User: The target is a GSKIP domain-containing protein from Brachycera flies, possibly just one domain of it, and the binder is a nanobody.

Target: MENNVNIHPQDEEIIDWRDEAIAIINDVKPHVSEVFISEKLESNNFHIFLNLRTLENRKCCVKVSGSGFQIAGEEYDTTDALTENPEDVFETPYALLTTISEGYVQSFASKLAERMNALA

Starting nanobody: QVQLQESGGGLVQAGGSLRLSCAASGTTVSINLVGWYRQAPGKERELVASILLLSGTNYADSVKGRFTISRDNAKNTVYLQMNSLKPEDTAVYYCAVLDLSSWRIADLEDYWGQGTQVTVSS

Predicted starting complex, target first:
């Protein structure tokens, strides 16, 4: 009988994915046309889905989980593009968006420049 | 913890050149978000030159064409080459690095060197 001397199940933090999704949305929102939580796709203790429209007017659905960020669909509220390939998972929303939106890269870069100027 | 050390300042005649260095030590930094700032007595600090990974290099209008910012990732060092120096370039020059390890602009941390004096005599 193995005791849980060092790590207990109750020591693990349960992630509120709606709260995490709201934080991600606030960070990403200035750099995309729209982003919001999918209300048609179920969230649970392990993941949540975001619908996103890039500045180029591309739509997608993004799965957000402890593993990271993954394109789930090429339209809102879809999961038909979802794979189990770990190479399709990005560590950050920046990494994902950089691959699909040049406008995101330029908008994010503009915000970095503003921050650099504000140090003056 | 990141520590920045500027060097290369000093006294130089108008029209001369100096090369400033900013060496990062301690924890390895990504020098993808780096700037040179200057502050003359009685004036506000101003951004002189910057390297931004996504935007490339940028310069204040007052130094464009005369100053060049560059980096050497192997040495963890940023440079400011200053040519055709004018008395108006007299200031304390500071390097600063922004750490974007969290990918969030709201969580950026700035690190500063102590400054190096540049004095341009006429």
């Amino acid at each position: 009988m193995e005791n849980n001397v060092n790590i207990h199940p109750q020591d693990e933090e349960i992630i509120d994915w709606r709260d995490e999704a709201i934080a991600i949305i606030n960070d990403v929102k200035p750099h995309v046309s729209e982003v919001f939580i999918s209300e048609k796709l179920e969230s649970n203790n392990f993941h949540i889905f975001l619908n996103l429209r890039t500045l180029e007017n591309r739509k997608c659905c993004v799965k957000v989980s402890g593993s990271g960020f993954q394109i789930a669909g090429e339209e809102y509220d879809t999961t038909d593009a979802l794979t189990e390939n770990p190479e399709d998972v990005f560590e950050t929303p920046y990494a994902l968006l950089t691959t699909i939106s040049e406008g995101y890269v330029q908008s994010f870069a503009s915000k970095l420049a503003e921050r650099m100027n504000a140090l003056a | 913890q990141v520590q920045l050390q500027e060097s290369g300042g000093g006294l130089v005649q108008a029209g001369g050149s100096l090369r400033l260095s900013c060496a990062a030590s301690g924890t390895t930094v990504s020098i993808n978000l780096v700037g040179w700032y200057r502050q003359a007595p009685g004036k506000e600090r101003e951004l002189v030159a910057s390297i931004l990974l996504l935007s490339g290099t940028n310069y204040a209008d007052s130094v464009k064409g005369r100053f060049t910012i560059s980096r050497d990732n192997a040495k963890n060092t940023v440079y400011l080459q200053m040519n055709s120096l004018k008395p108006e370039d007299t200031a304390v020059y500071y390097c600063a690095v922004l750490d974007l390890s969290s990918w969030r602009i709201a969580d950026l941390e700035d690190y500063w060197g102590q400054g190096t004096q540049v004095t341009v005599s006429s």

Where do they meet?

Reply: Mainly along the target's C-terminal helix, including F108, L112, R115, M116 and L119, and around its D27 and Y94. Numbering is sequential along each chain, without an antibody scheme. All structures and binding outcomes here are computed predictions, not measurements.

User: Does the T28I, L108F mutant outperform the starting design?

Reply: No, it is predicted to underperform. In CDR1, T28 has no stable contact, while CDR3's L108 rests against target R115 and hydrogen-bonds to it through the backbone. The mutant cannot be placed reliably, so contacts cannot explain the loss. The starting design remains the incumbent.

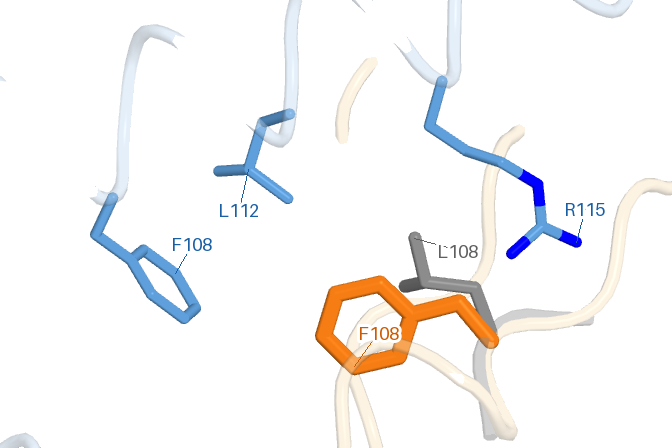
L108F overlaid on the starting pose near target F108, L112 and R115, with the old side chain gray, the new orange and target residues blue. These views use one predicted model apiece and draw its polar contacts as dashes; the text follows the consensus of the predictions, so the two can differ.

User: Give a verdict on I105S: tighter, looser or the same?

Reply: Looser, by prediction. CDR3's I105 lies against target F108, K111 and L112, with a backbone hydrogen bond to R115. Serine loses all this and only grazes target D27 and Y94, suggesting that the patch needs a sizable nonpolar side chain.

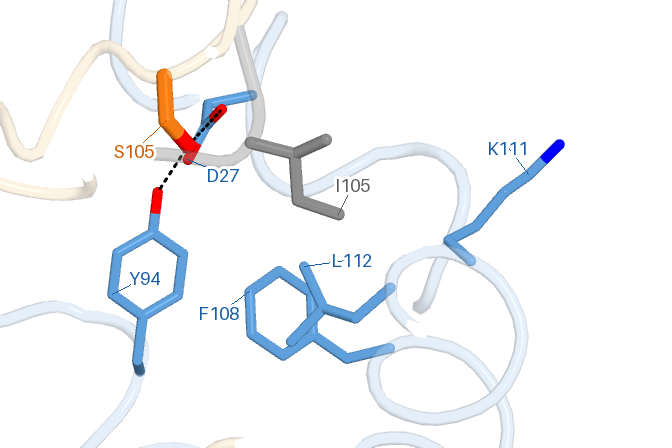
I105S with target D27, Y94, F108, K111 and L112.

User: How should W103L with I105L rank against the incumbent?

Reply: About level in the predictions, so neither is kept. Leucine at 105 preserves isoleucine's contacts, as suits a similarly sized hydrophobe. Nearby in CDR3, L103 trades tryptophan's contacts with target D27, T92 and P93 for Y94.

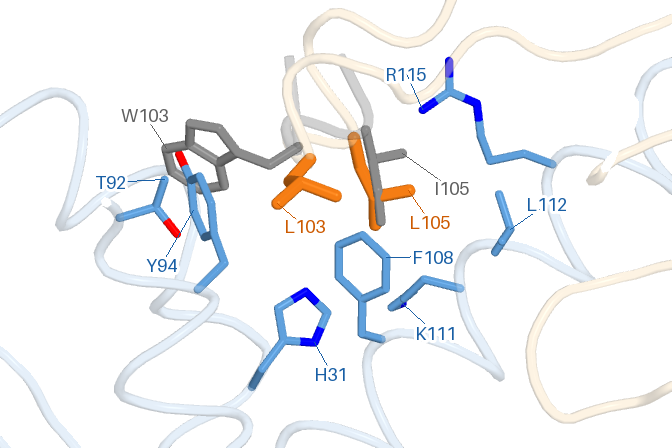
W103L and I105L with target T92, Y94, F108, K111, L112 and R115.

User: Any binding benefit from L54E?

Reply: None; it is a predicted liability. CDR2's L54 touches target Y94, V105, F108 and A109, whereas glutamate finds no lasting partner. A charge may be unwelcome beside that largely nonpolar surface.

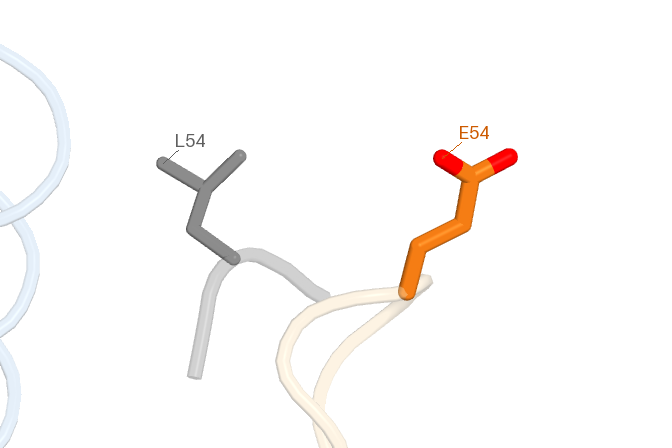
L54E, with the earlier binder overlaid on the mutant's pose and no target residue near enough to draw.

User: Does L98F with D110N beat the incumbent?

Reply: No, its computed binding is weaker. Both sit in CDR3. F98 keeps leucine's contacts with target M116 and L119, but N110 only brushes L119, which aspartate lies against. Framework Y37 also loses that target leucine. Either mutation could be responsible.

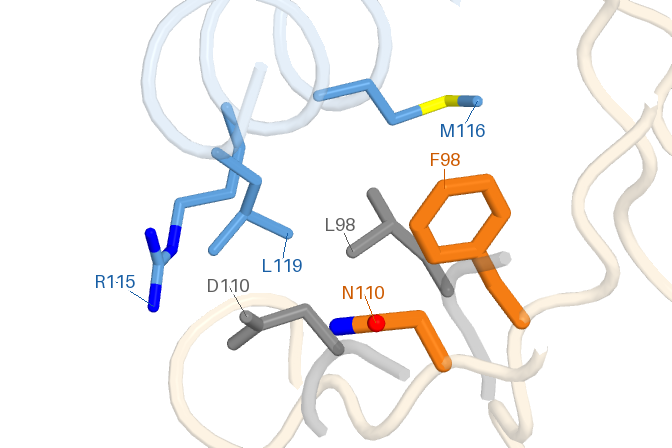
L98F and D110N with target R115, M116 and L119.

User: Is L52Y tighter, looser or the same?

Reply: Predicted looser. CDR2's L52 nestles against target A113 and M116, and with tyrosine no dependable pose emerges. The ring may be too bulky so close to the helix.

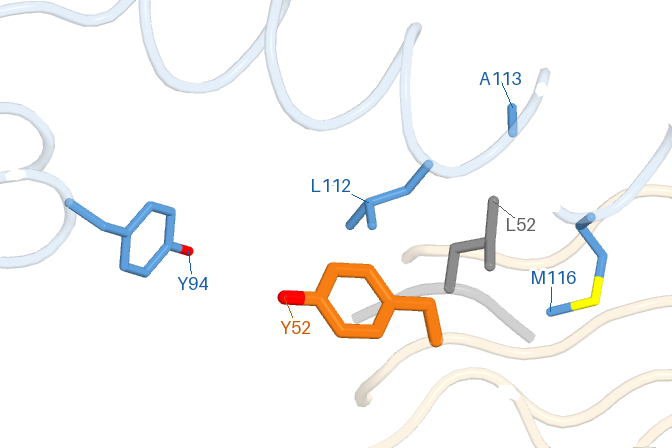
L52Y overlaid on the incumbent's pose near target Y94, L112, A113 and M116.

User: Where does L52W with L108D rank?

Reply: Below the incumbent in modelled binding. W52 leaves target A113 and M116 for F108 and L112. D108 gains a salt bridge to target R115 but lacks leucine's backbone hydrogen bond. Crowding at 52 would fit the tyrosine result, though this pair cannot isolate it.

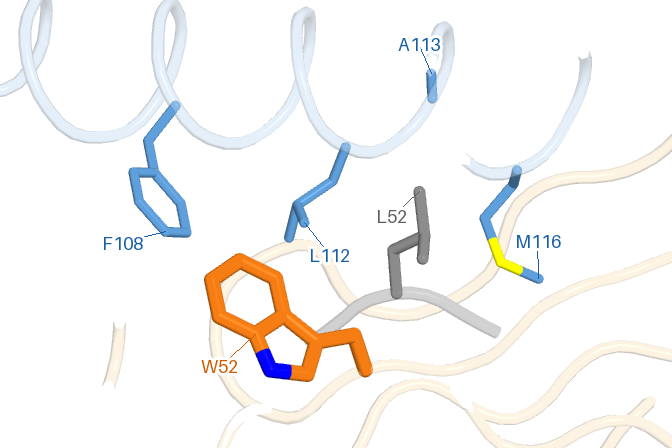
L52W with target F108, L112, A113 and M116.

User: Does binding benefit from L54G?

Reply: No predicted benefit and no harm, so the incumbent stays. Glycine gives up leucine's contacts, while neighboring binder L53 picks up target L112. Leucine therefore seems dispensable, and glutamate's penalty probably comes from what it introduces.

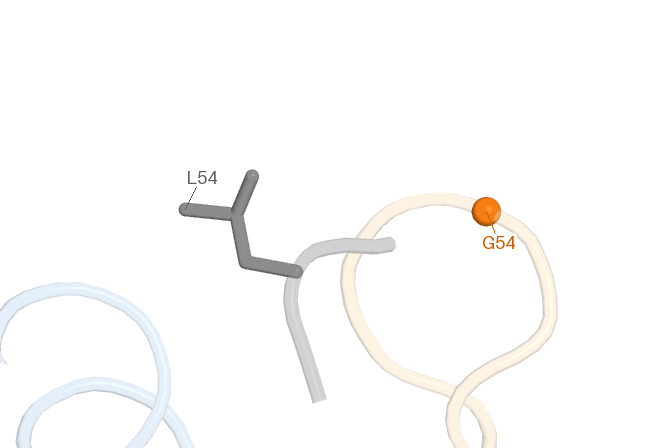
L54G, with the earlier binder overlaid on the mutant's pose and no target residue near enough to draw.

User: Does R104Y outperform the incumbent?

Reply: No, it is expected to underperform. CDR3's R104 forms a salt bridge with target D27. Tyrosine touches D27 and A23 but cannot pair charges, which likely costs more than the added contact returns.

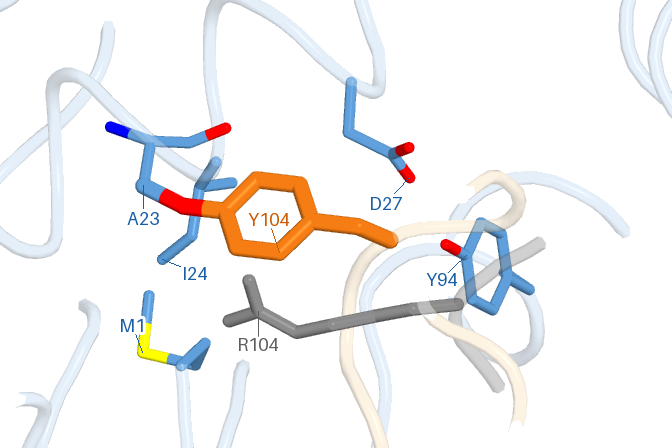
R104Y with target A23, I24, D27 and Y94.

User: Your verdict on L33V?

Reply: About the same predicted binding, and it is not kept. At this CDR1 position, leucine and valine both just skim target L112 and M116, so the modest trim changes little locally.

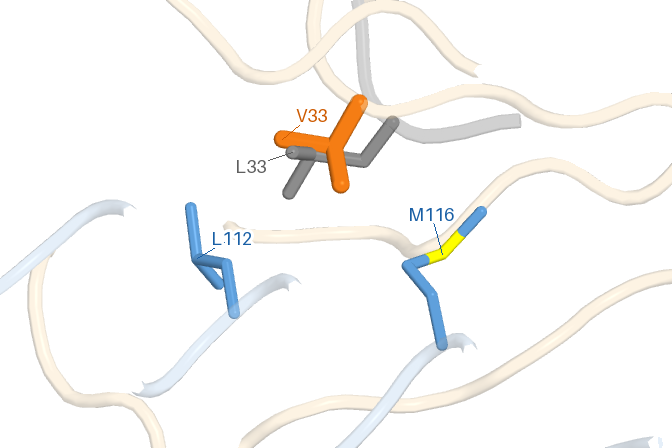
L33V with target L112 and M116.

User: How does W103R with L108F rank?

Reply: Below the incumbent, as computed. W103 lies against target D27, T92 and P93, and L108 against R115, but the mutant has no trustworthy pose to compare. Arginine may suit tryptophan's niche poorly, though the two effects cannot be separated.

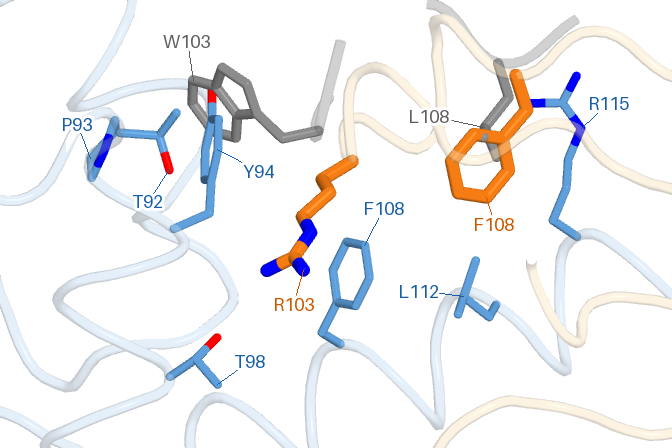
W103R and L108F with target T92, P93, Y94, T98, F108, L112 and R115.

User: Any gain from L33A with L108F?

Reply: Yes, a predicted benefit, and this becomes the incumbent. A33 settles against target M116, which leucine only skims. Binder F108 keeps the backbone hydrogen bond to target R115 and meets the target's aromatic Y94 and F108. Binder W103 also reaches target W17, V64 and F69.

A smaller residue at 33 may let the binder reseat. Neither mutation earns sole credit, and the earlier losses with L108F suggest that its company matters.

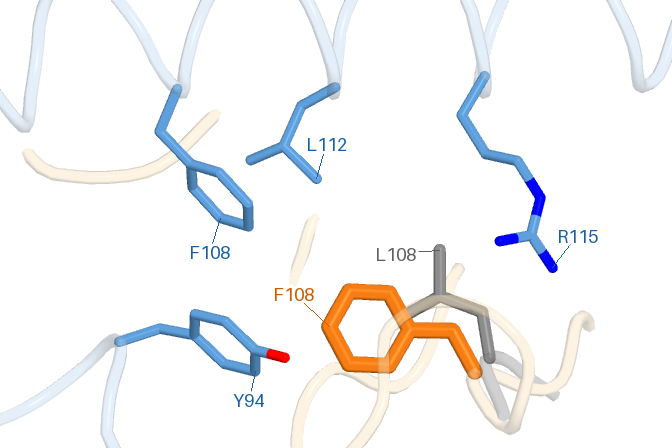
L108F near target Y94, F108, L112 and R115, with the earlier binder overlaid on the mutant's pose.

User: Does G35K outperform this incumbent?

Reply: No, it is predicted to underperform by a wide margin. CDR1's G35 lies just within reach of target M116, and lysine leaves no credible pose. There is probably no room for a long, charged side chain.

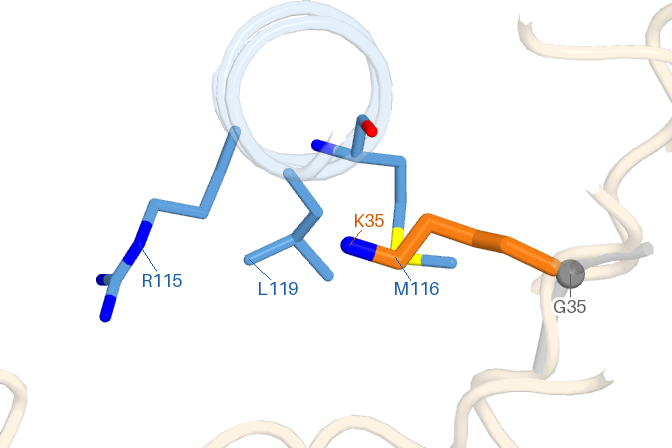
G35K overlaid on the incumbent's pose near target R115, M116 and L119.

User: Tighter, looser or the same for N58L with S102A?

Reply: Tighter in the prediction, so both carry forward. CDR2's N58 has no consistent contact, but leucine adds a nonpolar one with target A113. In CDR3, A102 only grazes target T92 and Y94, as serine does. The contacts point toward L58, without isolating it.

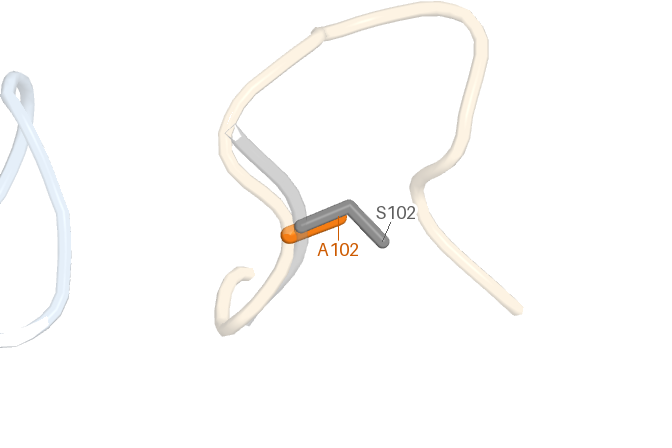
S102A, with no target residue near enough to draw.

User: How should L53G be ranked?

Reply: Far above the incumbent in predicted binding, and it takes over. CDR2's L53 presses against target F108 and L112, while glycine only brushes Y94 and L112. Binder L100 gains target Y94 and binder W103 gains P93, although W103 and I105 lose backbone hydrogen bonds to Y94. Less bulk or a more flexible backbone may let the loops settle better.

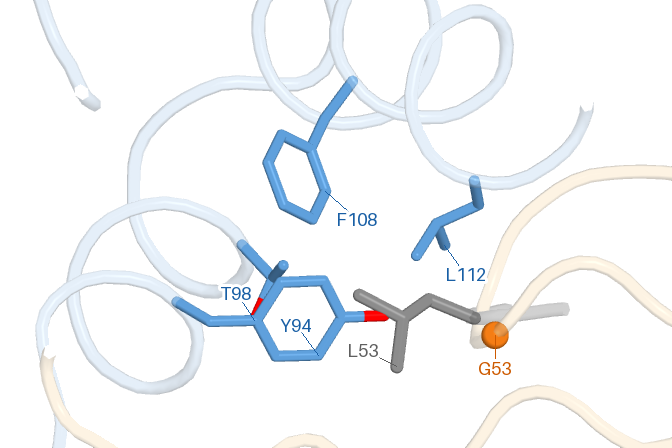
L53G with target Y94, T98, F108 and L112.

User: Any benefit from L54I with I105G?

Reply: None; the pair is a large predicted liability and is dropped. In the incumbent, L54 touches target T98 and makes a backbone hydrogen bond to Y94; isoleucine merely grazes T98. G105 loses isoleucine's contacts with target D27, F108 and K111, and its backbone hydrogen bonds to D27 and R115. The pose shifts, and binder W103 leaves target W17 and V64. The serine result makes 105 the likelier cause, though 54 may contribute.

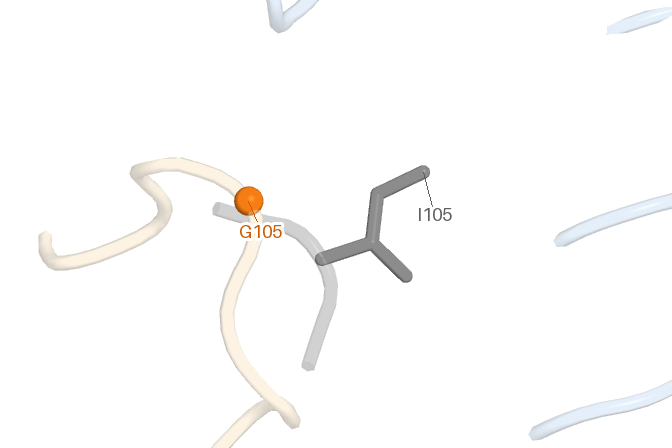
I105G, with the earlier binder overlaid on the mutant's pose and no target residue near enough to draw.

User: Which design is best overall?

Reply: The one carrying L33A, L53G, N58L, S102A and L108F. It is predicted to bind far better than the start, with a confidently modelled interface.

Its sequence: QVQLQESGGGLVQAGGSLRLSCAASGTTVSINAVGWYRQAPGKERELVASILGLSGTLYADSVKGRFTISRDNAKNTVYLQMNSLKPEDTAVYYCAVLDLSAWRIADFEDYWGQGTQVTVSS

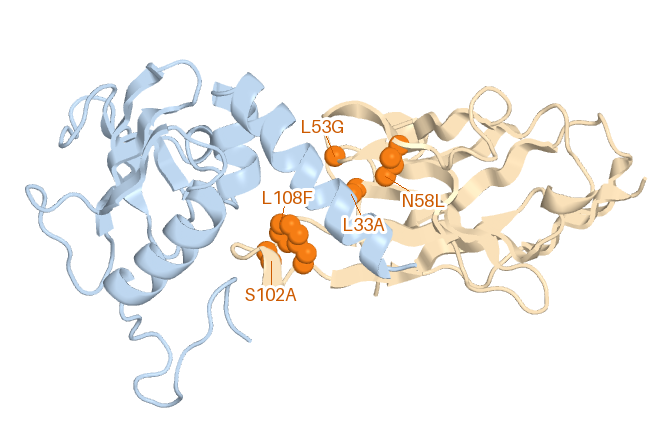
The final complex, with the target pale blue, the binder pale orange and side chains that differ from the start as orange spheres.

User: What does this target want from a binder?

Reply: The predictions favor a largely nonpolar face along its C-terminal helix. Binder L52 and L58 meet target A113, L100 meets Y94 and L112, and L98 meets R115 and M116. Framework Y37, R45, L47 and W112, none of them varied, hold the helix's end.

In CDR3, they favor a sizable aliphatic residue at 105 against target F108 and K111, and a positive charge at 104 for target D27. Binder W103 fills a niche lined by target W17, I24, V64, F69 and P93, although leucine is tolerated alongside I105L in the starting design. Phenylalanine at binder 108 is favored together with alanine at 33.

Glycine is preferred at binder 35 and 53. The predictions argue against lysine at 35, large aromatics at 52, glutamate at 54, tyrosine at 104 and very small residues at 105.